User: Which surface of the target, a glutaredoxin domain-containing protein, does this antibody Fv cover?

Target: MKKVSIYSTPWCVYCKMAKKFFEANKINFEEHDVASDAKSRDEMIKKTGQMGVPVIDVGGKIVIGFDQLKLKELLGLK

Starting design: VH: EVQLQQSGAELVRPGALVKLSCKASGFTFTSYFIHWVKQRPEQGLELIGWIYPKTGLTIYDPKFQDKASITADTSSNTAYLQLSSLTSEDTAVYYCARDDFGYLGYWGQGTTLTVSS VL: DIKMTQSPSSMSASLGESVTITCKASRDIYANVSWYQQKPWKSPKTLIYYASNLEDGVPSRFSGSGSGQDYSLTISSLESDDTATYYCLQLLSIYGTFGSGTKLELK

Backbone model:
Amino acid sequence: MKKVSIYSTPWCVYCKMAKKFFEANKINFEEHDVASDAKSRDEMIKKTGQMGVPVIDVGGKIVIGFDQLKLKELLGLK
Amino acid sequence: EVQLQQSGAELVRPGALVKLSCKASGFTFTSYFIHWVKQRPEQGLELIGWIYPKTGLTIYDPKFQDKASITADTSSNTAYLQLSSLTSEDTAVYYCARDDFGYLGYWGQGTTLTVSS
Amino acid sequence: DIKMTQSPSSMSASLGESVTITCKASRDIYANVSWYQQKPWKSPKTLIYYASNLEDGVPSRFSGSGSGQDYSLTISSLESDDTATYYCLQLLSIYGTFGSGTKLELK
Repeated sequence: MKKVSIYSTPWCVYCKMAKKFFEANKINFEEHDVASDAKSRDEMIKKTGQMGVPVIDVGGKIVIGFDQLKLKELLGLK
Repeated sequence: EVQLQQSGAELVRPGALVKLSCKASGFTFTSYFIHWVKQRPEQGLELIGWIYPKTGLTIYDPKFQDKASITADTSSNTAYLQLSSLTSEDTAVYYCARDDFGYLGYWGQGTTLTVSS
Repeated sequence: DIKMTQSPSSMSASLGESVTITCKASRDIYANVSWYQQKPWKSPKTLIYYASNLEDGVPSRFSGSGSGQDYSLTISSLESDDTATYYCLQLLSIYGTFGSGTKLELK
């Protein structure tokens, strides 16, 4: 089972959509609020070079934004 | 009260080097990215780059990579923009701004740089 | 890099009217857009963050919307104080990009 992490902010609509997508597909995930957790913010930037959310890490593979097709591919969903 | 206090206006010759400052107060300086923004006379806004003062990580728009150097001094809560090999194209107002985790929530008052022969 | 195409470049409108300013990103930016107001000789002021969230102290006649590549700022019930230049900014990529600005004048 691949580890899934999402980097998010409280006001990010696409982050909320991504979390609902994970819940609907029974995908466990860790959430990192980059607006309140400096360590998570630093990790996101170091991993991706991106400042914008959502950033989703599927077993070490980074997805920038809520790209459903890419997430389905990485998670083996139909 | 969050404040970004920028250094005063500069009048410099072509070919010179200048270092502009942005002193932060009212917040934890090391917890926020600081962006530098250029605005030429009667022109729009351009992002130059940013620094994360906690780690010193800096990033530049490629257009400014050979022009600008961004640094920070955490002991004085001050960010700096150094511009080298100045030309008339560098005549502009320069702003510093605090990144509030995805948008520029607070702005300095701007520093006018005039490059004149 | 991500290009932000802002339109119109300038516009005139009357007190009480509603106007809409648009920004189109060169790719999806997942609402990583903010809007700024700049009056002559002044620093920009934040209006809207993350596409649709109103910054504290900004009148509710300002609103933002959009998704994907297409975002807009709407100013309803225009007041004389709204004469300014407006900019969008994307901060999805590592060194963000401003739109070219929209100068709004009241008739």

Expert: It covers a patch of loops and neighboring helices. The heavy chain meets the target's Arg41, Asp42 and Ile45, the light chain reaches Tyr14, Gly52, Val53 and Phe66, and both touch Trp11 and Met51. All structures and effects here are computed predictions, with no binding measured. Numbering is sequential along each chain.

User: What does light Y49F do?

Expert: It is expected to enhance affinity and becomes the incumbent. This framework position loses its hydroxyl but still rests against the target's Trp11. Elsewhere, heavy Tyr52 gains a hydrogen bond and heavy Lys54 a salt bridge to target Asp42, while light Leu91 loses a backbone hydrogen bond to Gly52. The local contact alone does not explain the gain.

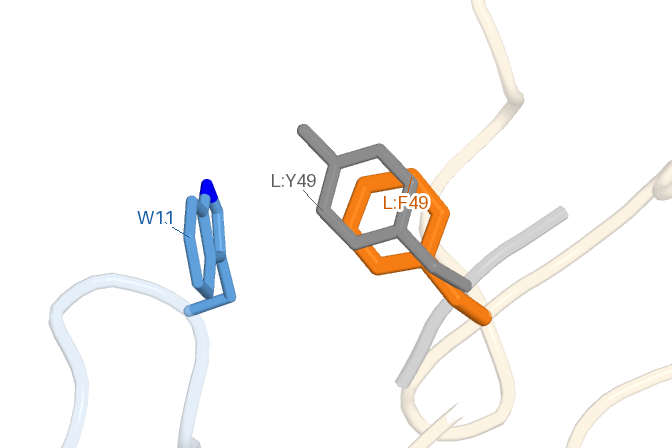
Light Y49F is shown beside target Trp11, with the old side chain gray, the new one orange and the target blue. Throughout, dashed lines are the polar contacts of just the one model drawn; the text goes by what most predictions agree on, which may be fewer bonds.

User: What about heavy S31Y + heavy Y52M + light R27Y?

Expert: The predicted effect is negative, so the incumbent stays. In CDR-H2, methionine still touches target Asp42 but gives up tyrosine's hydrogen bond to it and the contact with Ile45. Neither new tyrosine engages the target steadily, the binder shifts, and heavy Lys54 loses its salt bridge. Weaker pairing with Asp42 may matter, but no edit is isolated.

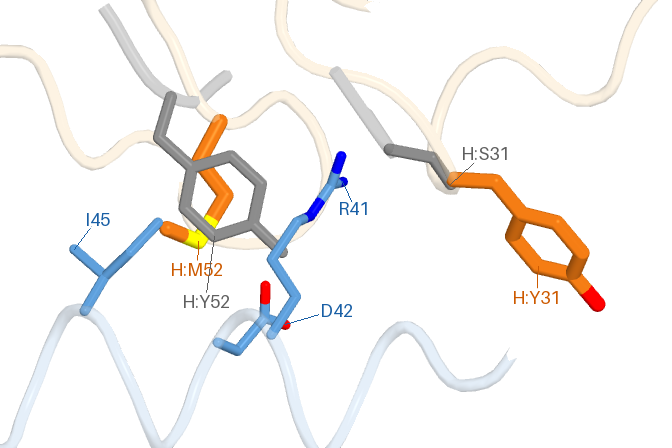
Heavy Y52M + heavy S31Y appear with target Arg41, Asp42 and Ile45.

User: How does light I94R fare?

Expert: It is superior by the score and is carried forward. This CDR-L3 position trades a backbone hydrogen bond to target Gln50 for glancing contact with Thr48, Gly49 and Gln50, while light Asn32 settles against target Gly52. A long, polar side chain may suit this loop's backbone.

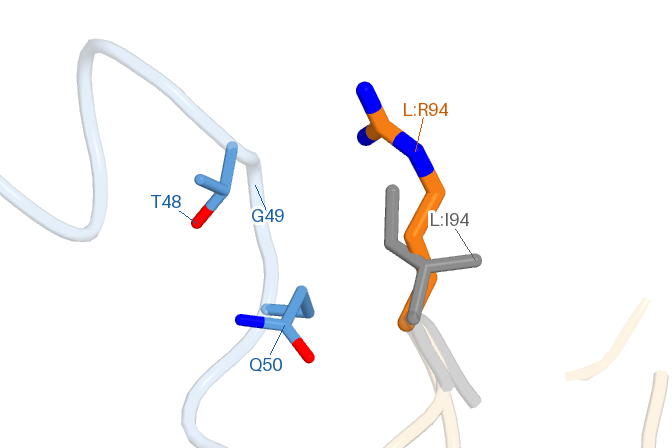
Light I94R is drawn with target Thr48, Gly49 and Gln50.

User: And light Y30F?

Expert: It is expected to reduce affinity sharply and is dropped. The CDR-L1 ring still lies against target Tyr14, Gly65 and Phe66 and now reaches Asp67, though light Asn32 loses contact with Gly52. The hydroxyl seems important, but the contacts do not show why.

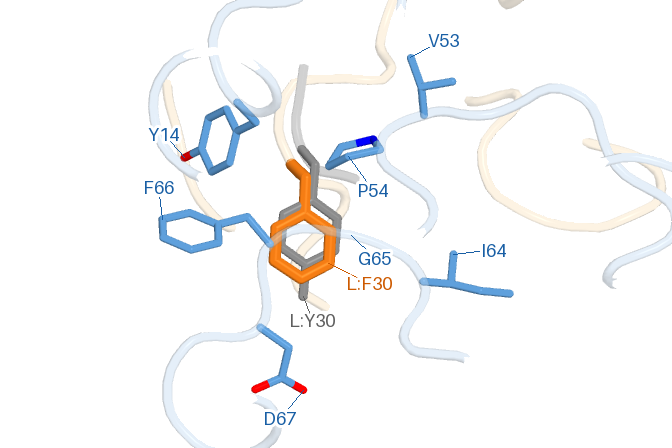
Light Y30F is shown among target residues including Tyr14, Gly65, Phe66 and Asp67.

User: What happens with heavy F101E?

Expert: The predicted effect is strongly negative, and phenylalanine stays. In CDR-H3, the ring leans on target Arg41, whereas glutamate forms a salt bridge with it and touches Ala35. Pairing charges may not repay the loss of a broad nonpolar surface and the cost of stripping water from a carboxylate.

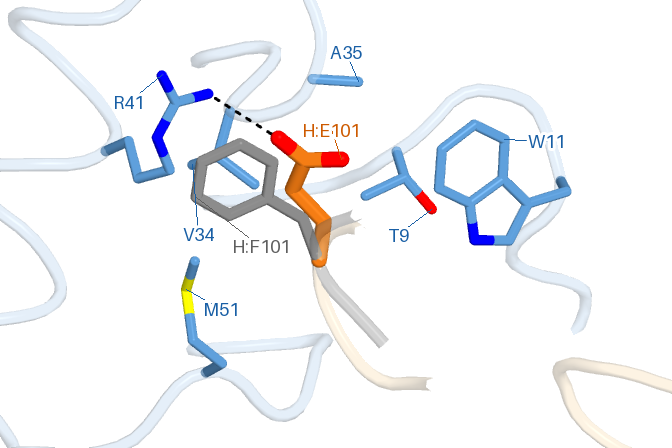
Heavy F101E appears with target residues including Val34, Ala35, Arg41 and Met51.

User: What comes of heavy F33L?

Expert: This edit is expected to help and joins the incumbent. The CDR-H1 side chain changes partners on the target, from Ile45 to Met51. Leucine remains hydrophobic, and its smaller, branched shape may fit better beside the methionine.

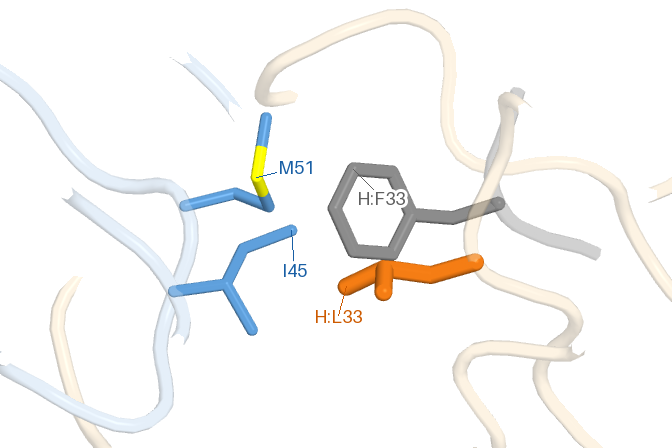
Heavy F33L is drawn beside target Ile45 and Met51.

User: How about light Y50F + light L92Y + light S93D?

Expert: The combination is far inferior by the score and is set aside. In CDR-L2, Phe50 keeps the contacts with target Trp11 and Val53. In CDR-L3, Tyr92 adds a hydrogen bond to the backbone of target Ile64 but leaves Gly52, and Asp93, like serine, only grazes target Gln50. Light Asn32 also loses Gly52, so looser packing there may contribute, although the edits cannot be judged separately.

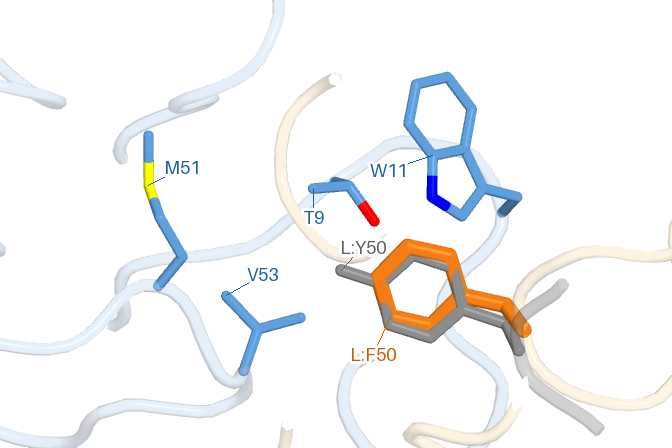
Light Y50F is shown with target Thr9, Trp11, Met51 and Val53.

User: What does light R94F bring?

Expert: It is expected to hurt badly, so arginine remains. In the incumbent, Arg94 now donates a hydrogen bond to the backbone of target Thr48. Phenylalanine lies against Gly49 instead, and its side chain has no donor, which plausibly accounts for the loss.

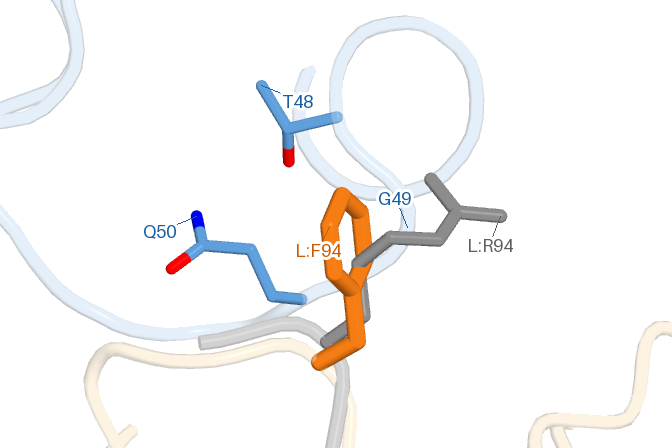
Light R94F appears alongside target Thr48, Gly49 and Gln50.

User: And the step with heavy D100N + heavy Y103P + heavy L104N?

Expert: Together they are expected to enhance affinity, and all are kept. In CDR-H3, Pro103 sits against target Trp11, where tyrosine has no lasting target contact. Position 100 goes from brushing Trp11 to brushing Ala35, and position 104 remains uninvolved. Elsewhere, heavy Trp50, Leu57 and Phe101 pick up target Gln50, Ile45 and Val34, respectively. The altered loop may seat the heavy chain better, but the credit belongs to the set.

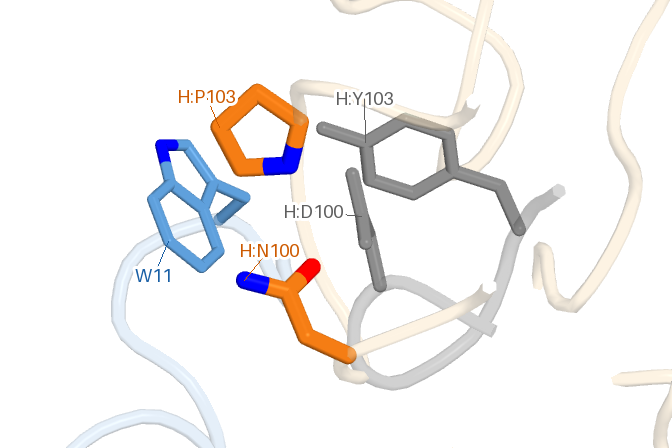
Heavy Y103P + heavy D100N are shown near target Trp11, with the old binder laid onto the new pose.

User: What follows from heavy Y52M + light R27Q + light L91A?

Expert: The predicted effect is negative and large, leaving the incumbent unchanged. Heavy Met52 still touches target Asp42 and Ile45 but lacks tyrosine's hydrogen bonds to Arg41 and Asp42. Light Ala91 keeps the backbone hydrogen bond to target Gly52 but no longer reaches Met51, and light Gln27 loses a faint contact with Ile64. Heavy Trp50, Lys54 and Leu57 also lose packing. Both steps containing Y52M fare worse, which casts suspicion on it without isolating it.

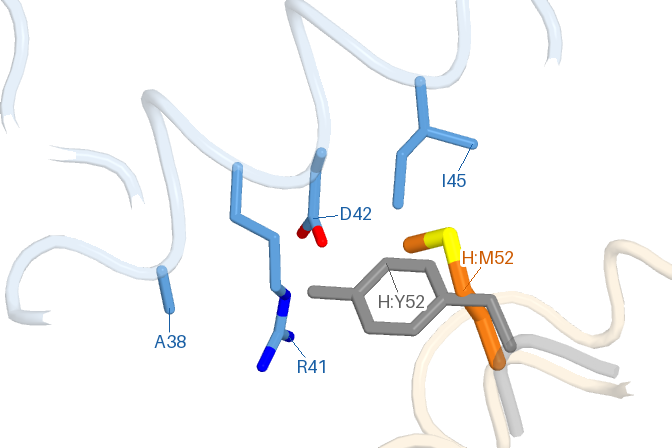
Heavy Y52M is drawn with target Ala38, Arg41, Asp42 and Ile45.

User: How does light R94Y compare?

Expert: It is inferior by the score and is not kept. Tyrosine preserves the contact with target Gly49 but loses the hydrogen bond to the Thr48 backbone, although light Leu92 gains a backbone hydrogen bond to Gln50. With isoleucine, phenylalanine and tyrosine all trailing arginine, a flexible donor seems to suit this position.

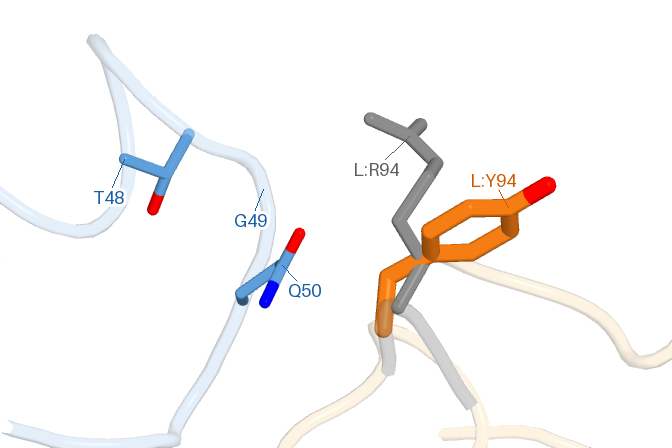
Light R94Y is shown beside target Thr48, Gly49 and Gln50.

User: What about light F49G?

Expert: It is expected to reduce affinity, so the incumbent holds. Glycine has no side chain to replace the ring against target Trp11, and heavy Trp50 and Leu57 lose their contacts with Gln50 and Ile45. This framework ring probably helps seat the binder.

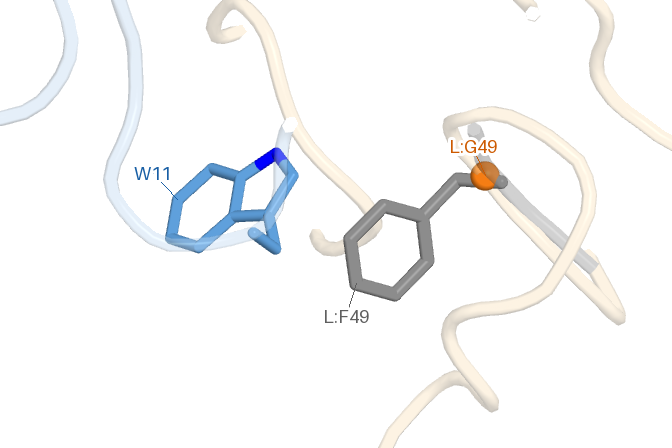
Light F49G appears next to target Trp11.

User: And heavy P103F?

Expert: That edit is expected to hurt, and proline is retained. Phenylalanine does not keep proline's contact with target Trp11. Light Asn53 also leaves Trp11, and heavy Trp50 and Leu57 again lose contacts. Neither aromatic residue tried here engages the target steadily, suggesting that proline's compact shape or backbone constraint matters more than bulk.

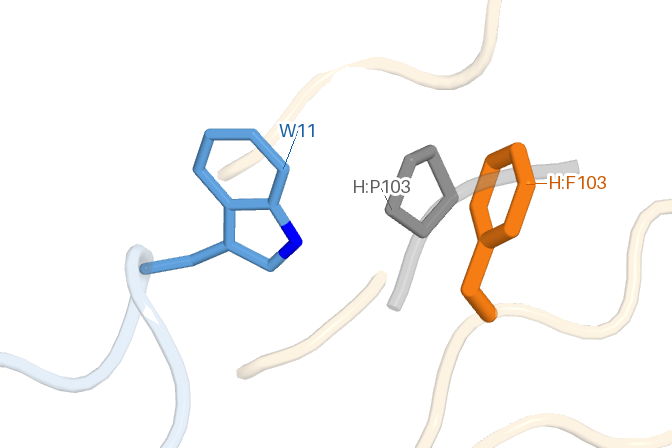
Heavy P103F is drawn with target Trp11.

User: What is the effect of light F49Y?

Expert: The predicted effect is about neutral, and the incumbent keeps phenylalanine. Either ring rests on target Trp11. Heavy Phe101 gains a backbone hydrogen bond to Trp11, while light Tyr50 and Asn53 lose packing against Val53 and Trp11, respectively. Since this step reverses the first with no clear penalty, any advantage from removing the hydroxyl may depend on the surrounding design.

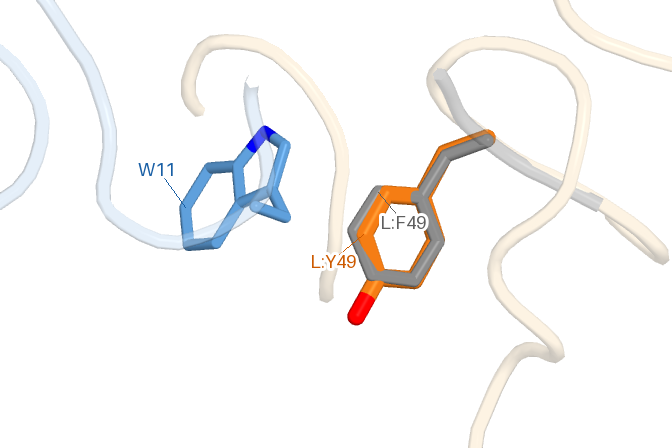
Light F49Y is shown against target Trp11.

User: How does light N32Q turn out?

Expert: It is expected to reduce affinity greatly and is discarded. In CDR-L1, glutamine keeps asparagine's contact with target Gly52 and its hydrogen bond to the Val53 backbone. However, light Leu91 loses its backbone hydrogen bond to Gly52, while heavy Phe101 and light Asn53 lose packing against Val34 and Trp11. The extra methylene may preserve the local bond at the expense of the wider fit.

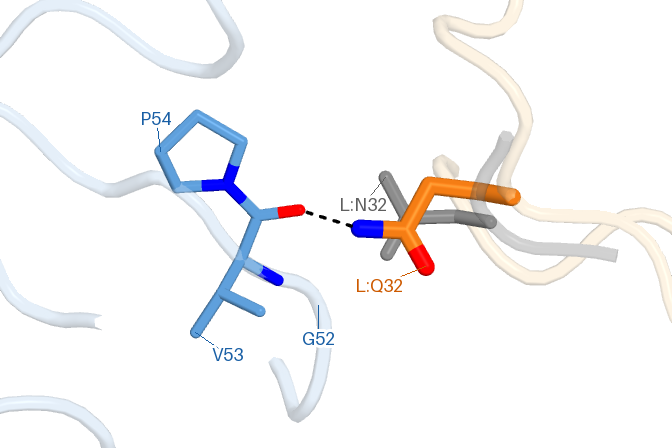
Light N32Q appears with target Gly52, Val53 and Pro54.

User: Which design is best overall?

Expert: The incumbent, carrying heavy F33L + D100N + Y103P + L104N and light Y49F + I94R, is far superior to the start by the score, and its interface is predicted with confidence.

Final design: VH: EVQLQQSGAELVRPGALVKLSCKASGFTFTSYLIHWVKQRPEQGLELIGWIYPKTGLTIYDPKFQDKASITADTSSNTAYLQLSSLTSEDTAVYYCARDNFGPNGYWGQGTTLTVSS VL: DIKMTQSPSSMSASLGESVTITCKASRDIYANVSWYQQKPWKSPKTLIFYASNLEDGVPSRFSGSGSGQDYSLTISSLESDDTATYYCLQLLSRYGTFGSGTKLELK

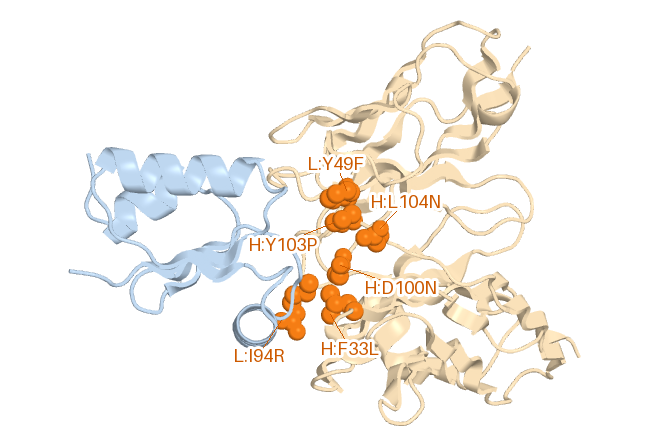
The whole final complex is shown with the target pale blue, the binder pale orange and the side chains that differ from the start as orange spheres.

User: What does this target want from a binder?

Expert: The predictions favor hydrophobic cover over the target's Ile45 and Met51 patch, from heavy Leu33, Trp50 and Phe101 and light Leu91. Around target Trp11, they favor heavy Pro103 and an aromatic ring at light position 49, alongside light Tyr50. Against target Tyr14, Gly65 and Phe66, they favor light Tyr30 with its hydroxyl intact.

The favored polar contacts appear to need a particular reach. Heavy Tyr52 hydrogen-bonds to target Arg41 and Asp42, heavy Lys54 pairs with Asp42, and light Arg94 and Asn32 reach the target backbone at Thr48 and Val53, respectively.

The predictions argue against glutamate at heavy 101, phenylalanine at heavy 103 or light 30, glycine at light 49, aromatic rings at light 94 and a longer amide at light 32. Methionine at heavy 52 is also suspect, though it appears only in combination with other edits.